Target, a putative Se/S carrier protein-like domain-containing protein from Spirochaetia: MLFIATFFTHFGAIKFREFAKKQNLECILMPVPRVLSSSCGTCARYKAEHWDIGFSDEALEGVFSLDKGDGYEQLFKAKE

Starting binder, a nanobody: QVQLQESGGGSVQAGGSLTLSCAASGYTYNSFAMGWFRQAPGKENEGVAAIDLVGGRATYADSVKGRFTISRDNAKDTVYLRMNSLKPEDTAIYYCASEVFDEEEGLSTLYWGQGTQVTVSS

The predicted pose of the binder on its target:
Amino acid sequence: MLFIATFFTHFGAIKFREFAKKQNLECILMPVPRVLSSSCGTCARYKAEHWDIGFSDEALEGVFSLDKGDGYEQLFKAKE
Amino acid sequence: QVQLQESGGGSVQAGGSLTLSCAASGYTYNSFAMGWFRQAPGKENEGVAAIDLVGGRATYADSVKGRFTISRDNAKDTVYLRMNSLKPEDTAIYYCASEVFDEEEGLSTLYWGQGTQVTVSS
């Protein structure tokens, strides 16, 4: 399953990619899609069994499921 | 492939200012974010500031907020880090970085510069 993670900072995205890489998960950094709102313009697109791969919440802003249509279903949102 | 060249480093007394530049060359049209990292002796590499090349949104480490400003020129090939109110703890090698996304291959790559030394004396 494919997900997009958004972050409060670009540095959070970089940390997330390294965290996913240690679990042998496919993960790339890319520009945040225009239909999504994010604190920074960098997001991570990753493939996993579940959206929650155990990453620290402080850097993670949100997680969305990828859909073939135009919908991004929000699965997680940080309070800050 | 992207090459990054930092410049503008040097020595300054505490309270002073410096402006770093990072010039990008090569296949820069796929760059979507650029930023600055720093490494002080005996410390881990830390993020300092970053900017989206589309939209121009900037983010900063808490330790530099209000003192440092990241910006870019209209050509999108150069980013700047204006550093004001410098402190001895800002002493580090500053590295420019650029994130590149290849839509065709579905791949991204983070490129690094060679670094420029900033020294802030009391």

The site on the target comprised helix residues His10, Phe11, Ile14 and Arg17, strand residues Ile28 to Pro31, Thr42 and Arg45, and loop residues Phe8, Thr9 and Ser39 to Gly41. Residues are numbered sequentially along each chain, not by an antibody scheme.

All structures and binding outcomes here were computed, and none was measured experimentally. Each variant was made from the best design so far, the parent, and compared with it.

## Variant 1

D52Q and T59Y changed the binder's CDR2. Asp52 had hydrogen-bonded to target His10 and the Gly41 backbone, while Thr59 lay against Thr9 and hydrogen-bonded to His10. The predicted effect was negative, and no reliable complex emerged. Longer side chains may have disturbed these close polar contacts.

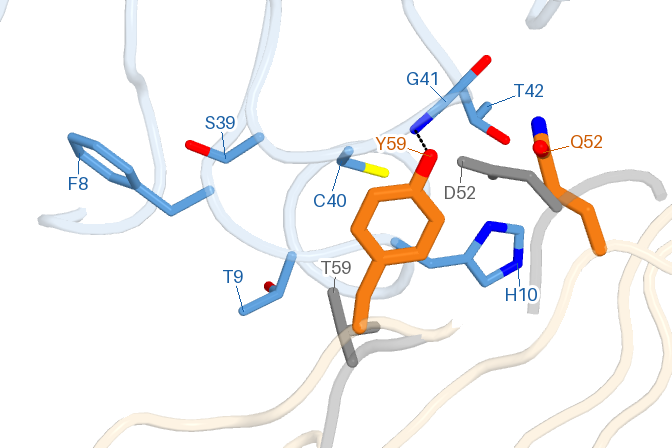
T59Y and D52Q near target Thr9, His10 and Gly41, with old side chains gray, new ones orange and target residues blue. Here and below, any dashes link polar atoms that lie close in one sampled model; the discussion ignores those that don't recur across predictions.

## Variant 2

L53I and R57G in CDR2 accompanied V100G and L107G in CDR3. Arg57 had hydrogen-bonded to the target's Ser38 backbone, Leu107 grazed target Ile28, and the others made no lasting contact. The variant ranked worse, with its placement uncertain. The added glycines perhaps made the loops too flexible.

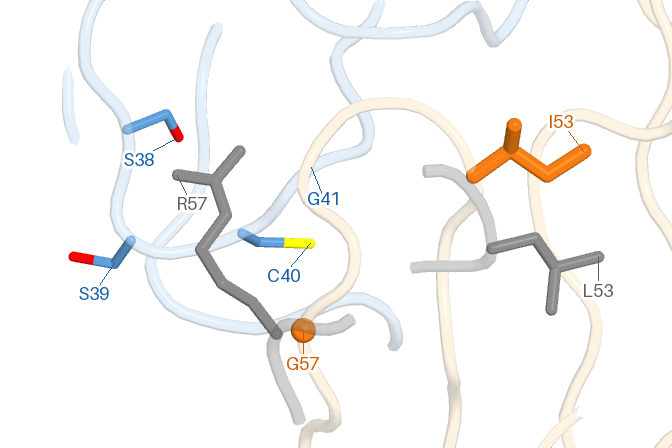
R57G and L53I beside target Ser38 to Gly41.

## Variant 3

D52E and R57Y replaced the CDR2 residues that hydrogen-bonded to target His10, Gly41 and Ser38. The pair was predicted to be harmful, and the model could not settle on a binding mode. Glutamate kept aspartate's charge, but its extra length may have misplaced it.

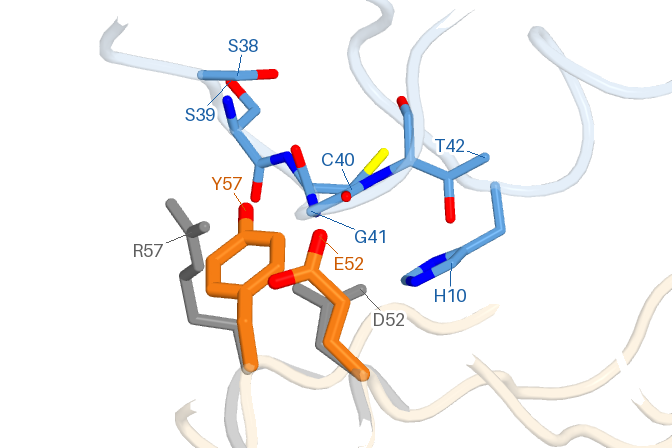
D52E and R57Y near target His10, Ser38 and Gly41, overlaid on the parent's pose.

## Variant 4

D52E returned with G55Y and A58T in CDR2 and E105R in CDR3. Of the old residues, only Asp52 had steadily touched the target, at His10 and Gly41. This combination ranked worse and gave no trustworthy structure. Suspicion again fell on glutamate, though it was never tested alone.

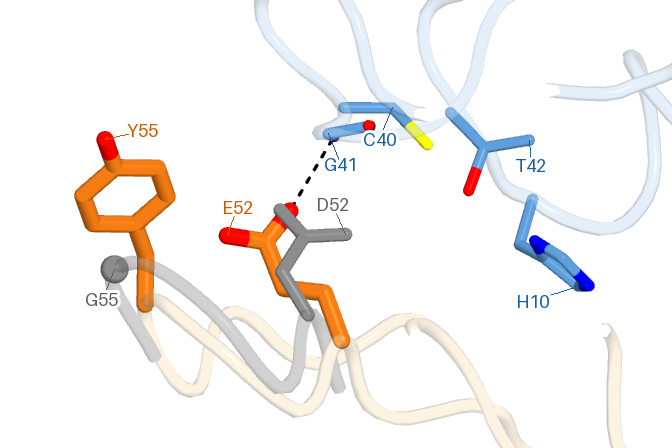
D52E and G55Y near target His10, Cys40 and Gly41.

## Variant 5

F32G in CDR1 removed a ring that rested on target Leu29, Met30, Pro31 and Thr42. E99G in CDR3 removed a side chain that touched target Leu29 and formed a salt bridge with Arg17. The change was predicted to be damaging, leaving the pose unresolved. Glycine presumably left both surfaces uncovered.

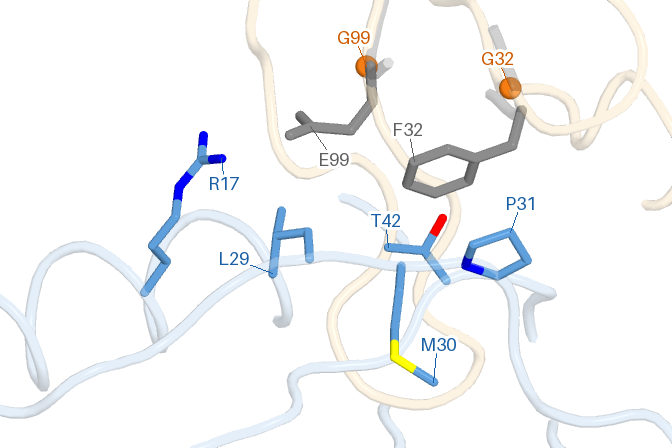
F32G and E99G facing target Arg17 and Leu29 to Pro31, overlaid on the parent's pose.

## Variant 6

F32Y added a hydroxyl to the ring over target Leu29 to Pro31 and Thr42. A50P altered a CDR2 residue nestled against target His10 and Phe11. The predicted effect was negative, with no dependable complex. The hydroxyl may have fitted poorly, or proline may have distorted the backbone.

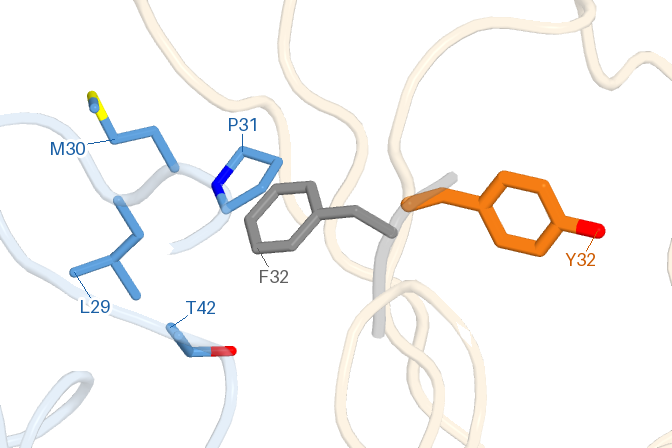
F32Y by target Leu29 to Pro31 and Thr42, overlaid on the parent's pose.

## Variant 7

F32M and T59S, at contacts with target Leu29 to Pro31 and with His10 respectively, joined S108L and L110W in CDR3. Ser108 had hydrogen-bonded to the target's Leu29 backbone, and Leu110 brushed target Ile14 and Arg17. The variant ranked worse and could not be placed with confidence. So many altered contacts left the cause unclear.

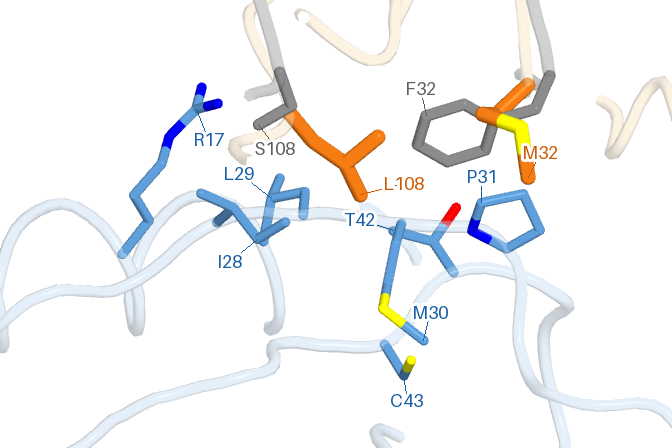
S108L and F32M near target Ile28 to Pro31, overlaid on the parent's pose.

## Variant 8

I51N and D52N in CDR2 came with G106V and L110W in CDR3. Asp52 had hydrogen-bonded to target His10 and Gly41. The others only skimmed the target: Ile51 at His10, Gly106 at Ile28 and Arg45, and Leu110 at Ile14 and Arg17. The set was predicted to be harmful, and its pose was uncertain. Position 51 usually faces a nanobody's core, so a polar residue there may have unsettled CDR2.

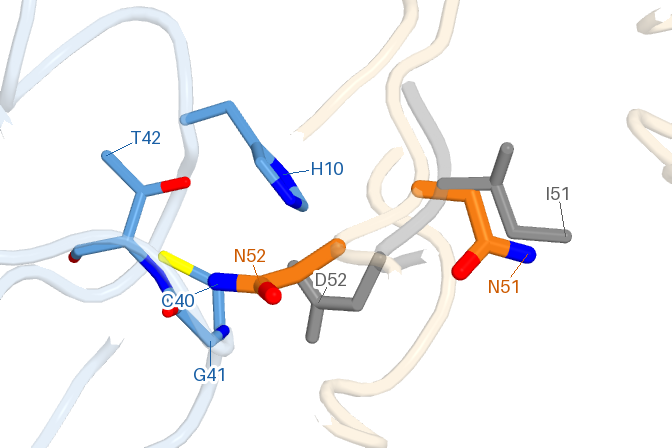
D52N and I51N near target His10 and Gly41, overlaid on the parent's pose.

## Variant 9

F32K, T59H, F101H and L110A were combined. Phe32 and CDR3's Phe101 had both covered target Met30 and Pro31, Thr59 met Thr9 and His10, and Leu110 grazed Ile14 and Arg17. The variant ranked worse, without a credible binding mode. Lysine and histidine were probably poor partners for the nonpolar patch.

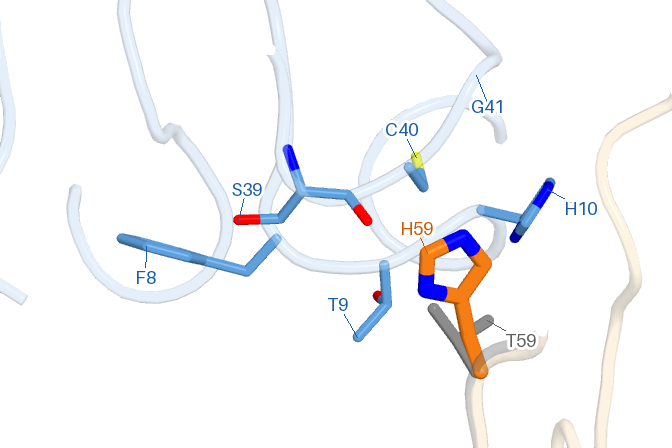
T59H near target Thr9 and His10, overlaid on the parent's pose.

## Variant 10

F32L, L107N, S108Y and L110M mostly changed residues along the target's Ile28 to Pro31 strand, where Phe32 lay and Ser108 hydrogen-bonded. Leu107 had lightly touched target Ile28, and Leu110 Ile14 and Arg17. The predicted effect was negative, and no firm pose resulted. Tyrosine may have been too bulky for serine's place.

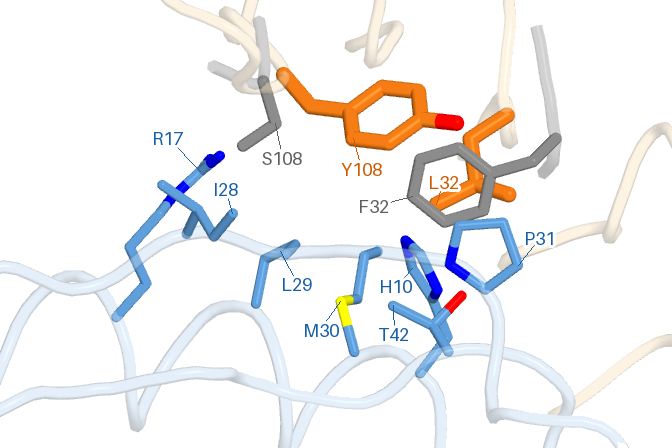
S108Y and F32L beside target Ile28 to Pro31.

## Variant 11

D52I removed the carboxylate that hydrogen-bonded to target His10 and Gly41. F101Y extended the ring lying on target Ile28, Met30 and Pro31. Together they were predicted to be damaging, and the complex was poorly defined. Isoleucine's side chain cannot hydrogen-bond, which made it the likelier cause.

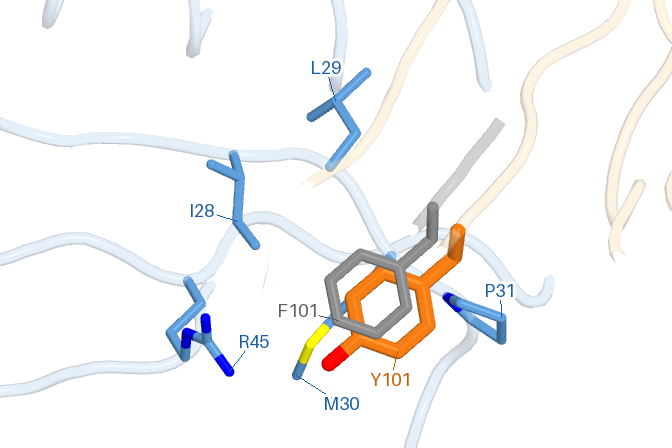
F101Y near target Ile28, Met30 and Pro31.

## Variant 12

A33V enlarged a CDR1 residue that only grazed target His10 and Thr42. E99W replaced the glutamate that paired with target Arg17 and touched Leu29. The variant ranked far better and became the parent. Val33 now pressed against target His10, and Trp99 lay on Ile14 and Leu29. Filling this largely nonpolar space apparently outweighed the lost salt bridge, although neither substitution could be credited alone.

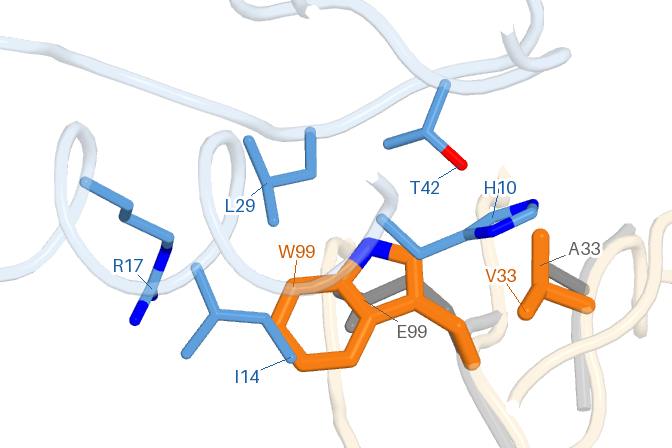
E99W and A33V among target His10, Ile14, Arg17 and Leu29.

## Variant 13

D52N and V54I in CDR2 joined G106D and L110E in CDR3. In the new parent, Asp52 still hydrogen-bonded to target His10 and Gly41, while the others had no persistent contact. The set was predicted to be advantageous and was carried forward.

Asp106 and Glu110 formed salt bridges with target Arg45 and Arg17, respectively. Asn52 hydrogen-bonded to the target's Cys40 backbone, Ile54 reached Pro31, and Trp99 gained contact with His10. Binder Ala50 lost its contact with target His10, and Thr59 and Arg57 lost their hydrogen bonds to the His10 and Ser38 backbones. Pairing the arginines plausibly helped offset these losses. D52N had also appeared in variant 8, so its value could not be judged apart from its companions.

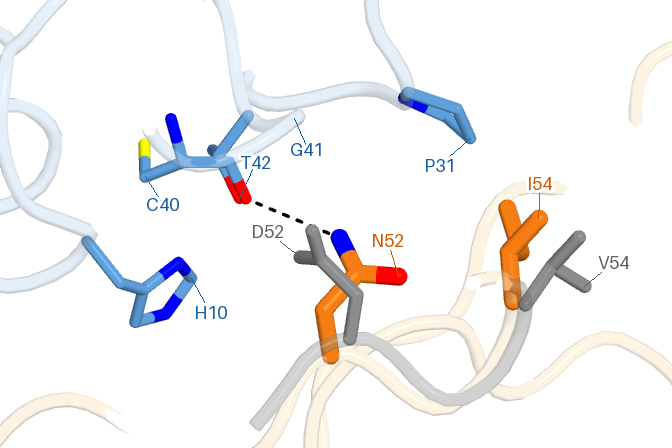
D52N and V54I near target His10, Pro31 and Cys40.

## Variant 14

V33L, A50E, I54T and F101V all altered packing residues. Val33 had touched target His10, Ala50 Phe11, Ile54 Pro31, and Phe101 Met30 and Pro31. The predicted effect was strongly negative, with no convincing pose. A charge beside target Phe11 and thinner cover over Pro31 were both plausible causes.

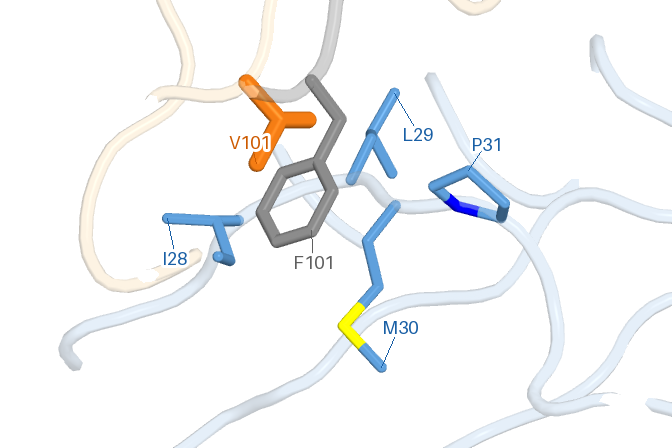
F101V beside target Ile28 to Pro31.

## Variant 15

F32R, I54M, R57E and W99G came next. Phe32 and Ile54 had shared target Pro31, Arg57 now hydrogen-bonded to the Ser39 backbone, and Trp99 spanned His10, Ile14 and Leu29. The variant ranked far worse, and its position on the target was unresolved. Losing both aromatic rings probably hollowed out the interface.

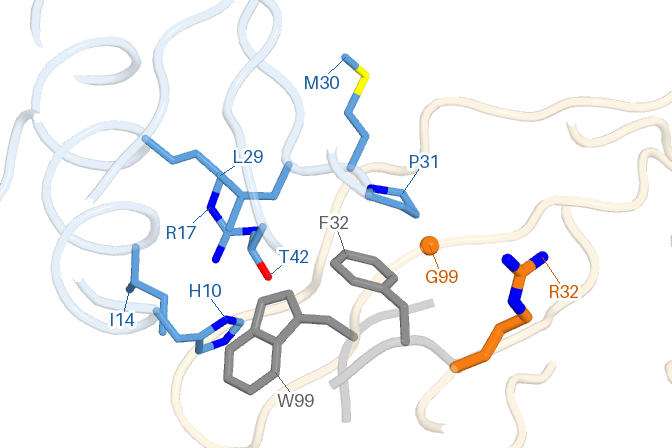
F32R and W99G near target His10, Ile14 and Leu29 to Pro31.

## Variant 16

F32L and F101T replaced the rings over target Met30 and Pro31. T59L changed a residue now only brushing target Thr9 and Phe11, and D106A removed the partner of target Arg45. These substitutions were predicted to be very harmful and yielded no reliable complex. Reduced packing and the missing salt bridge may both have contributed.

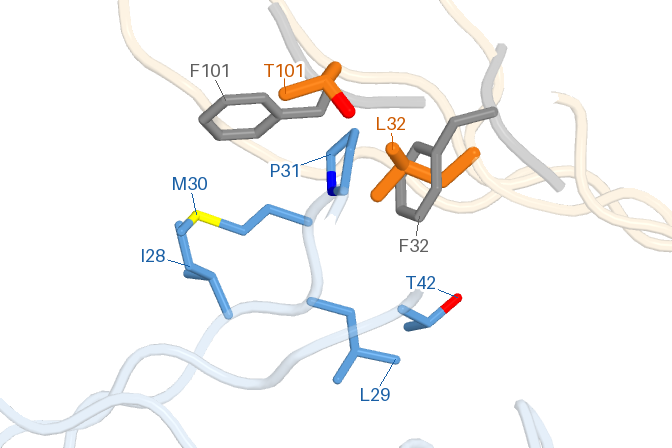
F32L and F101T by target Met30 and Pro31, overlaid on the parent's pose.

## Variant 17

G55N, R57S and T59Q in CDR2 accompanied F101Y. Gly55 had no steady contact, Arg57 hydrogen-bonded to the target's Ser39 backbone, Thr59 skimmed Thr9 and Phe11, and Phe101 covered Met30 and Pro31. The predicted effect was positive, making this the parent.

Gln59 lay against target Thr9 and Cys40 and hydrogen-bonded to the His10 backbone. Ser57 kept the bond to target Ser39, Asn55 lightly met Cys40 and Gly41, and Tyr101 added contact with Ile28. Exposed backbone groups likely suited these neutral polar CDR2 residues. The result also suggested that F101Y had not been the main problem in variant 11.

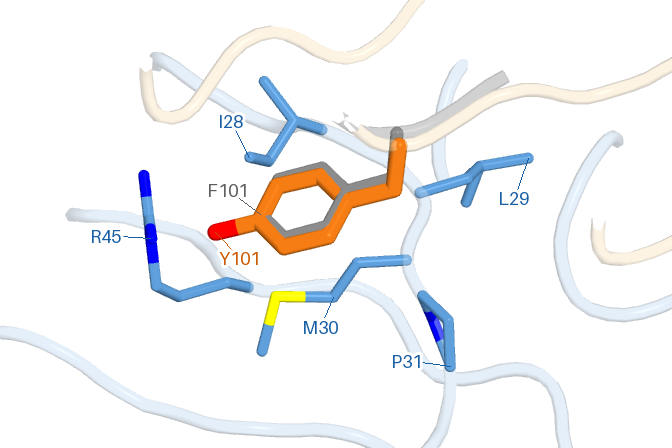
F101Y against target Ile28, Met30 and Pro31.

## Variant 18

F32I, S57V, Q59I and W99V introduced branched aliphatic residues. Phe32 had covered target Met30, Pro31 and Thr42, Ser57 and Gln59 hydrogen-bonded to the Ser39 and His10 backbones, and Trp99 touched His10 and Ile14. The variant ranked far worse.

Both hydrogen bonds disappeared, and Ile32 missed target Thr42. Val99 touched target Ile14 and Leu29 but not His10. Binder Ala50, Asn52 and Ile59 met target His10, and the Ser108 backbone bonded to Arg17, but these gains apparently could not replace the lost rings and polar contacts.

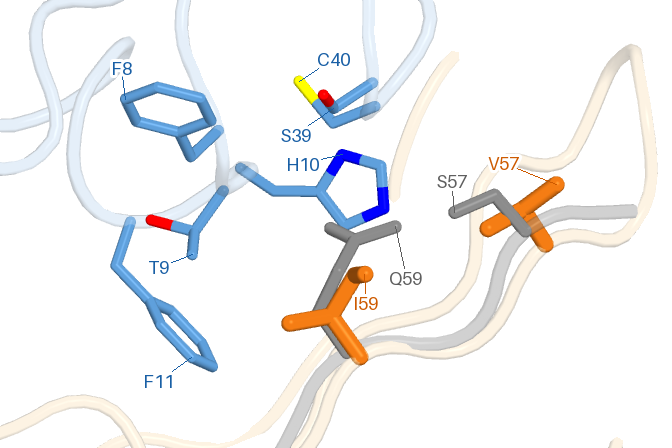
Q59I and S57V near target Thr9, His10 and Ser39.

## Variant 19

F32L, V33T, N55L and S108G were combined. Phe32 had rested on target Met30, Pro31 and Thr42, Val33 touched His10, and Asn55 grazed Cys40 and Gly41. Ser108 lay against target Ile28 and hydrogen-bonded to the Leu29 backbone. The set was predicted to be severely damaging.

Thr33 still met target His10 and Leu55 brushed Gly41, but Leu32 lost Thr42 and Gly108 lost the hydrogen bond. Binder Glu110 also sat close to target Glu18. A looser fit along the strand and repulsion between like charges may have combined.

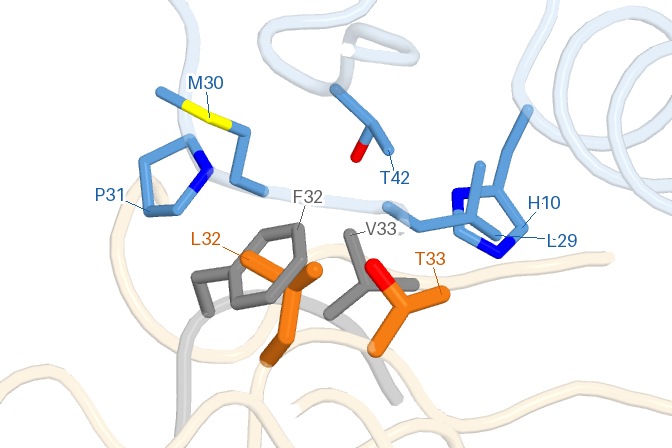
F32L and V33T near target His10, Met30, Pro31 and Thr42.

## The final design

Variant 17 was the best overall, carrying the substitutions of variants 12, 13 and 17. It ranked far better than the start, with a confidently predicted interface.

Final sequence: QVQLQESGGGSVQAGGSLTLSCAASGYTYNSFVMGWFRQAPGKENEGVAAINLINGSAQYADSVKGRFTISRDNAKDTVYLRMNSLKPEDTAIYYCASWVYDEEEDLSTEYWGQGTQVTVSS

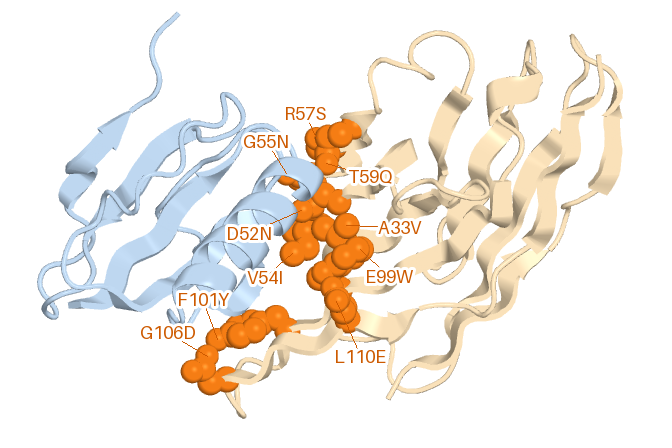
The final complex, with the target pale blue, the binder pale orange and side chains that differ from the start as orange spheres.

## What the predictions favored

Substitutions always came in groups, so these preferences are inferences. The predictions favored a nonpolar, largely aromatic center. Binder Phe32, Ile54 and Tyr101 covered target Pro31, with both rings also on Met30. Trp99 lay on target His10 and Ile14, Val33 on His10, Ala50 on Phe11, and framework Phe37 on Phe11 and Ile14.

Around that center, they favored neutral polar side chains facing the target's backbone: binder Asn52 to Cys40, Ser57 to Ser39, Gln59 to His10 and Ser108 to Leu29. Acidic residues at binder positions 106 and 110 complemented target Arg45 and Arg17.

Every variant that replaced binder Phe32, Ala50 or Ser108 ranked worse, as did those that shrank Trp99 or removed the ring at 101. The predictions also argued against charges on the nonpolar patches, and against aliphatic side chains where CDR2 made its hydrogen bonds.